Scientist: The target is competence damage-inducible protein A from Spiroplasma: MKKLIKFLRENNLTVSSCESFTGGLFANLFTNYKNSSVLFKGAFCCYSDDFKVDVLNIDKNIIKKYSAVSVETIEDMLKNTQKLLNTDIVFAFTGYAPPSNVDNDLKGLSYIGYRYKDKNFILKFVNKSKISRKKYKILAINKIINEFLNNLKNN

The starting minibinder is: MEIKRYIDSDGTEYVVILDGNKVIVYAYIEGKLKQVDEYEAQNPIREATVKDGRLIVYTEDGEQVIIDISN

Predicted starting complex, target first:
Amino acid sequence: MKKLIKFLRENNLTVSSCESFTGGLFANLFTNYKNSSVLFKGAFCCYSDDFKVDVLNIDKNIIKKYSAVSVETIEDMLKNTQKLLNTDIVFAFTGYAPPSNVDNDLKGLSYIGYRYKDKNFILKFVNKSKISRKKYKILAINKIINEFLNNLKNN
Amino acid sequence: MEIKRYIDSDGTEYVVILDGNKVIVYAYIEGKLKQVDEYEAQNPIREATVKDGRLIVYTEDGEQVIIDISN
């Protein structure tokens, strides 16, 4: 988180988040830093499918066909959040944080990603380790932040 | 170094060059081959494919990355 905020300040970039399973934890961790309101414009906590449809304007047929935990759904989460909040960067998170009542092949599965310069980068994040629900959320958040920062070094 | 060709569902021809942990993507646009993306993974790349305007990268350590390459 510290390295991300340093980068955003140095480049005058704004950020928002679209959070399903993380439940607002990205926004919480970000806003712990001094003067974060200049960088962080807001977040959606889109915890239900109805919120994704009714508030984020995600096509209900995409969610029905691919589920809320899919590449297709996180793409719409990223794109529609960027349109609504108009920030330079959007981070998004959808998945099955443990414990979850899903099929074994879906346990610990999430899609996490960012949208930057009108392009999406999405990671299929799988962690089946016996860890707390909160630790799973923190690992997912740290993973996509590190991927974003690493991809900048390669640009 | 591997070179693979893909024709996407919209008819766009892509050329994907895979070398260790780096992938470069070209698209055939108006009769010319133009670089449209590149990605450098933290670990060696096992396979990279194009489908529905997305670059799908599989790393040797089992990660899957999906990168938007359509405009």

Colleague: All structures and outcomes here are computed rather than measured, with each effect judged by comparing predicted interfaces.

Scientist: Binder loop residue Q42 hydrogen-bonds to target E147. What happens to affinity with Q42T?

Colleague: Predicted affinity holds steady, so the starting design remains the current lead. T42 has no lasting target contact, and binder D37 loses its salt bridge to target K119, suggesting neither interaction is essential.

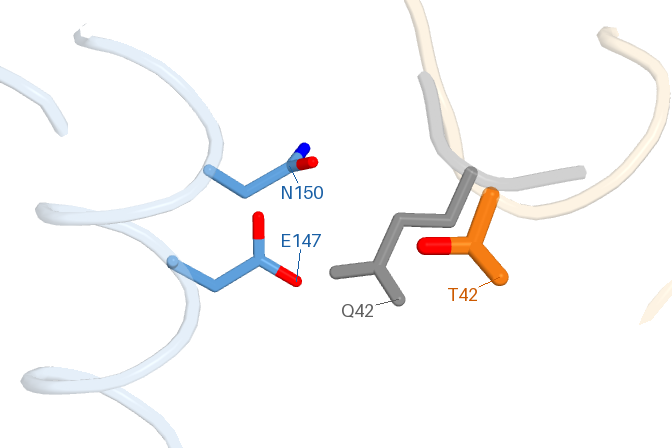
Q42T beside target E147 and N150, with the old side chain gray, the new one orange and target residues blue. Here and below, any dashes link polar atoms that lie close in one sampled model; a bond that most other predictions lack is treated as absent in the text.

Scientist: E38, on binder strand 4, grazes target N154. Is E38F better, worse or equivalent?

Colleague: A better binder in the prediction, and it becomes the current lead. F38 rests against target N154, while binder Y39 and D68 gain hydrogen bonds to target E147 and the N120 backbone, respectively. The ring probably offers the target helix a broader packing surface.

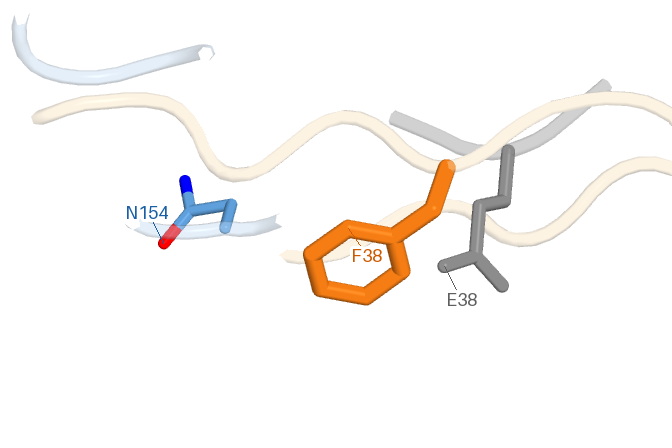
E38F beside target N154.

Scientist: Binder loop residue S70 just brushes target K119. Is binding preserved, improved or reduced following S70I?

Colleague: Preserved, as modelled, and the current lead stays. I70 finds no stable partner, so its added hydrophobic surface seems to go unused.

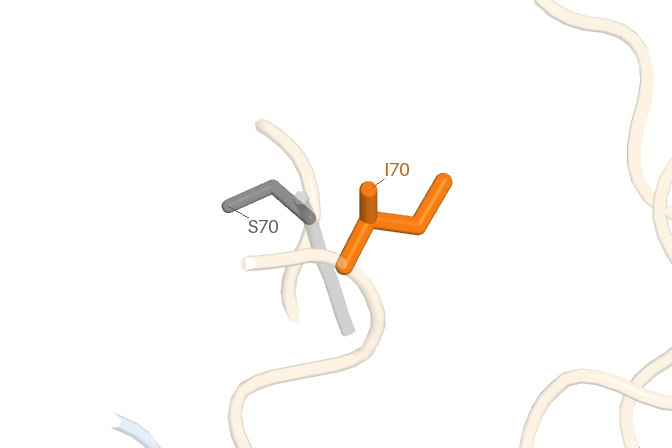
S70I, with no target residue near enough to draw.

Scientist: Binder F38 contacts target N154. On binder strand 7, I66 and D68 pack and pair backbones with target I122 and N120, respectively. I only have budget for improvements. Does F38V+I66Q+D68N qualify?

Colleague: It doesn't; predicted binding drops sharply, and the mutations are discarded. The binder cannot be placed reliably, so its new contacts are unknown. Lost hydrophobic packing is plausible, but no single mutation can be blamed.

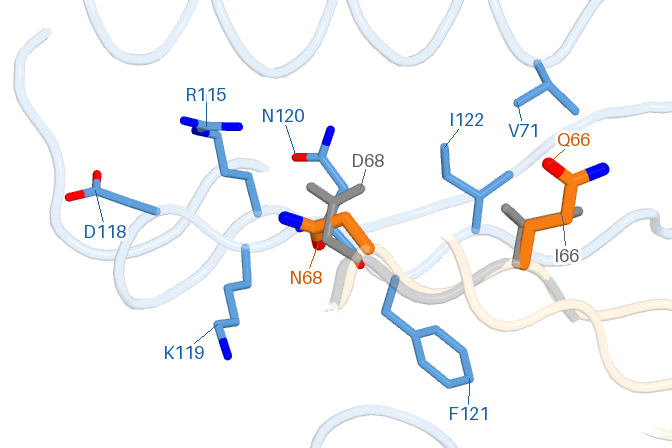
D68N and I66Q laid onto the earlier pose, near target V71, K119, N120 and I122.

Scientist: D37, on binder strand 4, now has no consistent target contact. Does D37L make the association less stable?

Colleague: No, it is predicted to become more stable, giving a new current lead. L37 lightly touches target N155, and binder F38 gains a backbone hydrogen bond to that residue. An uncharged side chain may help this strand settle against the target's C-terminus.

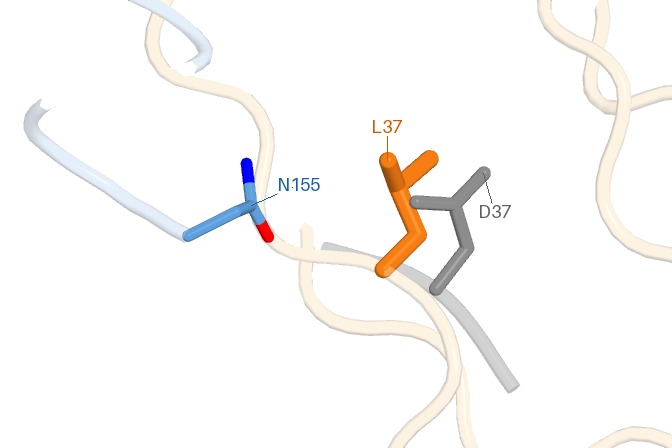
D37L beside target N155.

Scientist: Binder D68 lies against target K119 and N120, near the like-charged target E75. Both its backbone and side chain hydrogen-bond to the N120 backbone. What does D68L do to affinity?

Colleague: Predicted affinity falls steeply, so D68 stays. Leucine still touches target N120 but loses those hydrogen bonds, and binder F38 and Y39 lose contacts too. Aspartate's bonding apparently outweighs any charge repulsion.

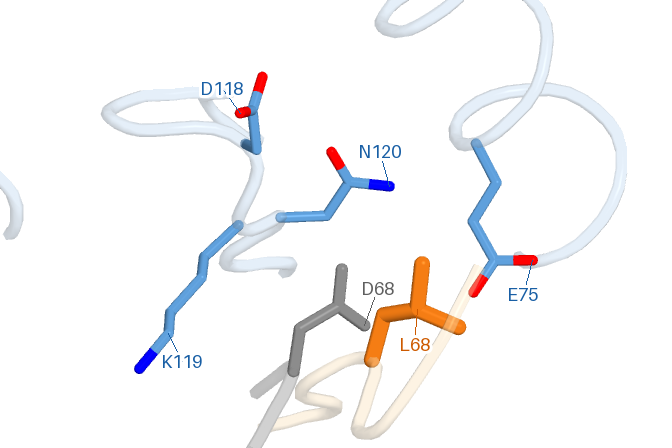
D68L among target E75, D118, K119 and N120.

Scientist: Binder loop residue I69 makes only glancing contact with target K119. Evaluate I69E: better, worse or equivalent?

Colleague: A far worse binder by prediction, and it is dropped. E69 gains a backbone hydrogen bond to target K119, and binder V65 meets target L123, so the contacts don't explain the loss.

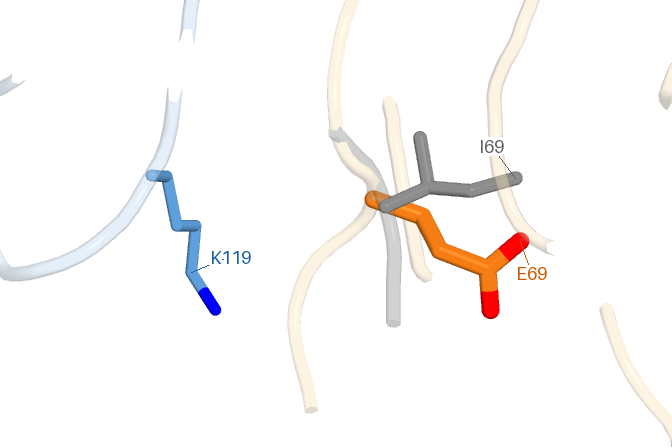
I69E beside target K119.

Scientist: In the binder's loops, M1 has no regular target partner and Q42 now skims target K143. On strand 7, Q64 packs and pairs backbones with target K124. Does M1P+Q42D+Q64E preserve, improve or reduce binding?

Colleague: Predicted binding improves, and all three enter the current lead. D42 forms a salt bridge with target K143, despite the nearby acidic E147 on that helix. E64 keeps glutamine's contacts, and P1 makes no steady ones. The bridge may contribute, but this round doesn't separate the mutations.

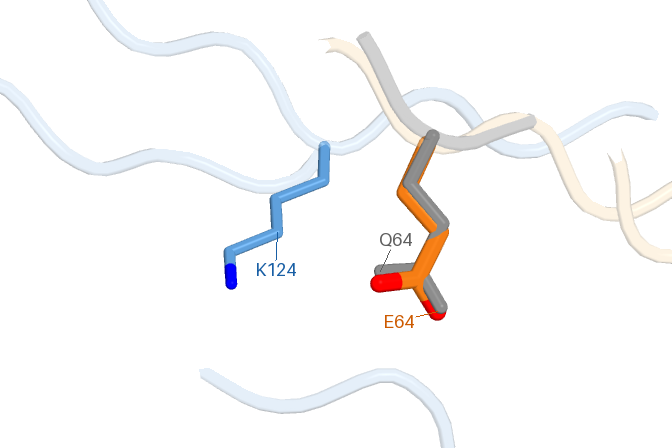
Q64E beside target K124.

Scientist: Binder F38 rests on target N154 and makes a backbone hydrogen bond to target N155. Does F38L qualify if I pay only for improvements?

Colleague: It doesn't; computed binding is flat, and F38 stays. Leucine keeps both contacts, suggesting that a sizeable hydrophobic side chain suffices without a ring.

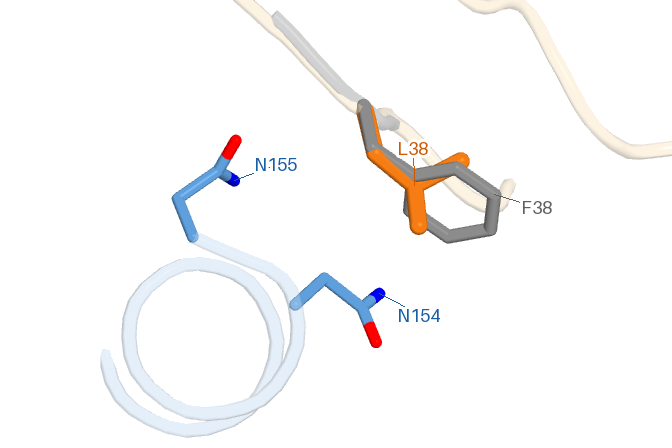
F38L beside target N154 and N155.

Scientist: Binder E64 pairs with target K124, while binder I69 grazes target K119. Does E64W+I69Q destabilize the association?

Colleague: Yes, the modelled association is far less stable, and neither is kept. W64 retains the K124 contacts and Q69 gains a backbone hydrogen bond to K119, but binder E63 loses its salt bridge to target K143. A polar replacement for I69 again accompanies a large loss, though tryptophan could also be responsible.

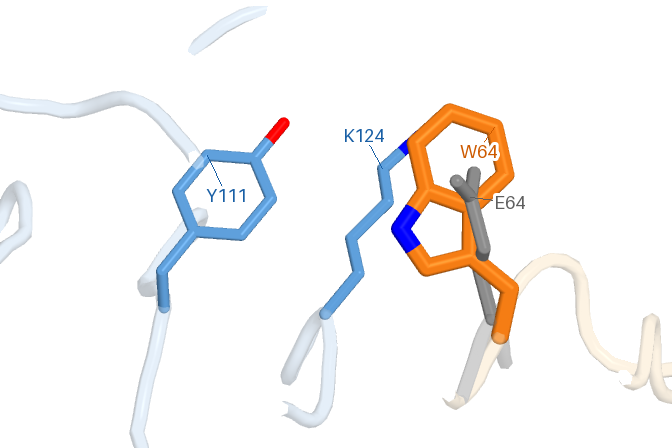
E64W beside target Y111 and K124.

Scientist: Binder L37 brushes target N155. Binder I66 sits against target V71 and I122, pairing backbones with the latter. What happens to affinity with L37Y+I66Y?

Colleague: Predicted affinity rises, and this becomes the current lead. Y37 packs against N155, and Y66 keeps isoleucine's contacts. Binder Y39 adds packing with target E147, and binder E64 a salt bridge to target K124. The larger rings may fill the interface better, though neither earns the credit alone.

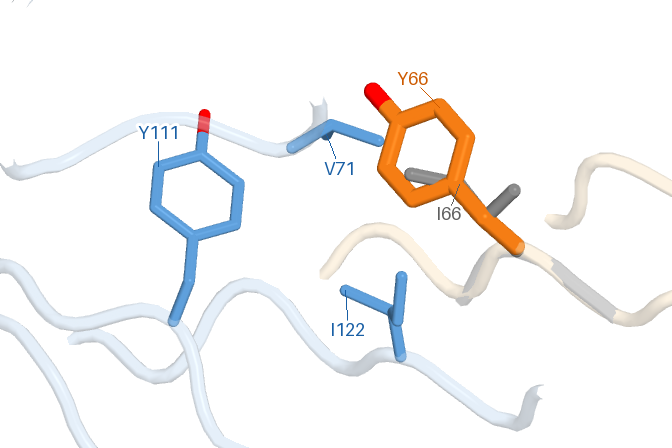
I66Y among target V71, Y111 and I122.

Scientist: Binder Y37 now leans on target N155. Is Y37M a better, worse or equivalent binder?

Colleague: Equivalent in the prediction, so Y37 stays. Methionine only just reaches N155, which suggests that tyrosine's closer packing there adds little.

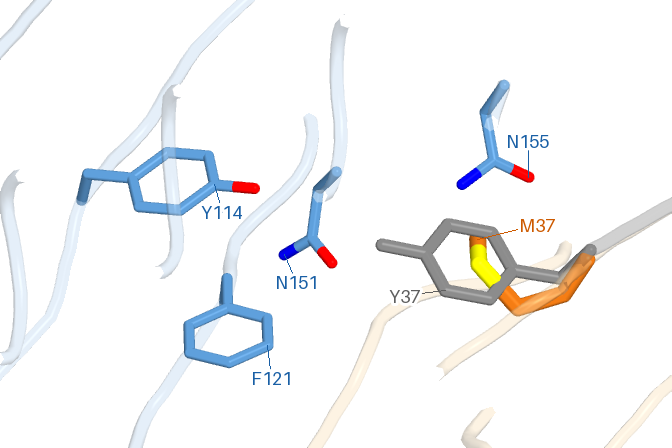
Y37M near target Y114, F121, N151 and N155.

Scientist: Binder E64 meets target K124 through backbone pairing, packing and a salt bridge. Is binding preserved, improved or reduced after E64D?

Colleague: It is expected to be preserved, and the current lead is unchanged. The shorter aspartate keeps only the backbone pairing, so the side-chain contacts appear dispensable.

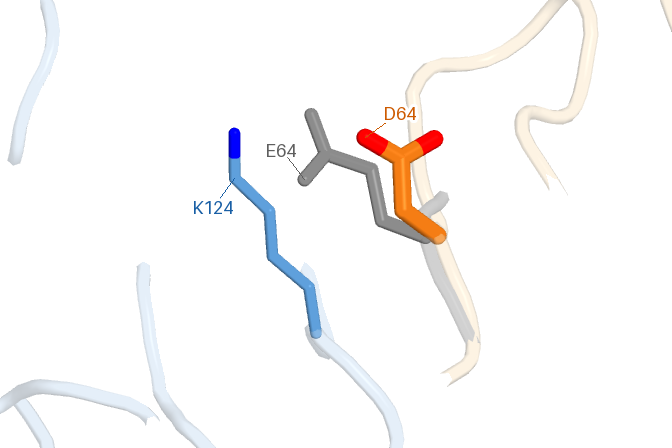
E64D beside target K124.

Scientist: Binder D68 still contacts target K119 and N120 and hydrogen-bonds to the N120 backbone. On this current lead, does D68L fit my improvements-only budget?

Colleague: It doesn't; predicted binding plunges again, and D68 stays. Backbone pairing survives this time, but the side-chain hydrogen bond and K119 packing go. Binder Y39 and D42 also lose interactions with target E147 and K143. Aspartate's side chain probably helps hold the wider interface in position.

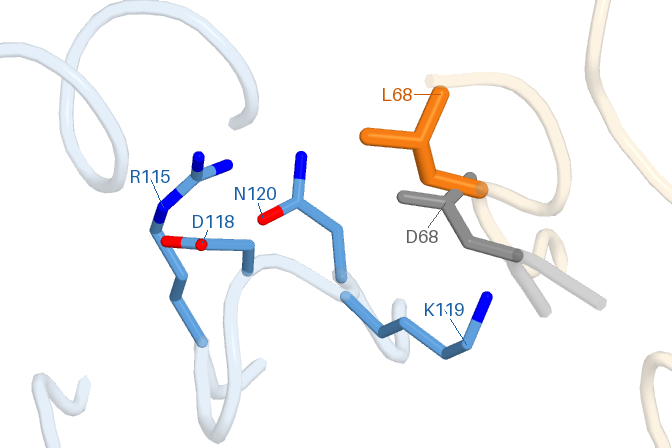
D68L among target R115, D118, K119 and N120.

Scientist: On binder strand 4, Y39 lies against target F121 and E147, hydrogen-bonding to the latter, while E40 skims target E147 and N154. Binder Y66 covers target V71 and I122. Does Y39E+E40N+Y66F make the association less stable?

Colleague: Yes, much less stable as modelled, and the set is discarded. E39 and N40 merely graze target N154, and binder Y37 and F38 lose their contacts. F66 keeps tyrosine's contacts and adds target Y111. Swapping the Y39 ring for an acid near E147 is the likeliest cause, though it isn't isolated.

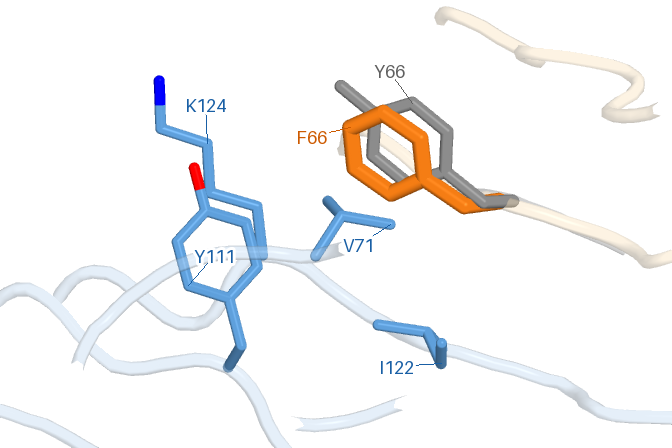
Y66F among target V71, Y111, I122 and K124.

Scientist: N71, at the binder's C-terminus, lightly touches target K119. How does affinity respond to N71D?

Colleague: Predicted affinity holds steady, so N71 stays. D71 forms a salt bridge with K119, but a charge pair at a probably mobile, exposed chain end may be worth little.

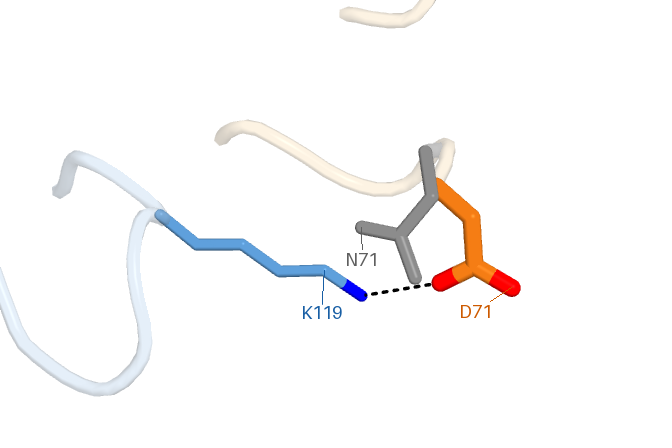
N71D beside target K119.

Scientist: Which design is best overall?

Colleague: The current lead, carrying M1P+D37Y+E38F+Q42D+Q64E+I66Y. It has a confidently modelled interface and is predicted to bind far better than the start. Its sequence is: PEIKRYIDSDGTEYVVILDGNKVIVYAYIEGKLKQVYFYEADNPIREATVKDGRLIVYTEDGEEVYIDISN

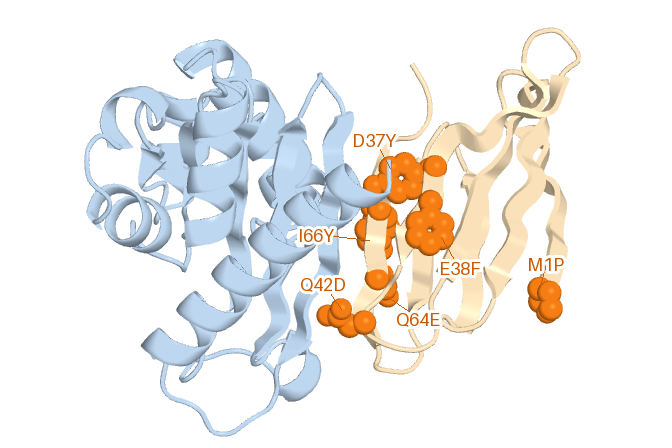
The final complex, with the target pale blue, the binder pale orange and side chains that differ from the start as orange spheres.

Scientist: What does this target want from a binder?

Colleague: The predictions favor a strand pairing binder positions 64, 66 and 68 with the backbone of target K124, I122 and N120. Position 64 accepts either acid, 66 suits a large hydrophobic or aromatic side chain over target V71 and I122, and 68 favors aspartate. Between them, binder V65 and I67 cover target F121.

On binder strand 4, they favor sizeable uncharged residues at 37 and 38 against target N155 and N154, and tyrosine at 39 against target F121 and E147. Binder acids at 42 and 63 complement target K143, as binder R54 does target E75.

They argue against leucine at binder position 68 and glutamate at 69 and, less certainly, against glutamine at 66 or 69 and an acid at 39. Extra hydrophobic surface or charge at the binder's very end brings no predicted gain.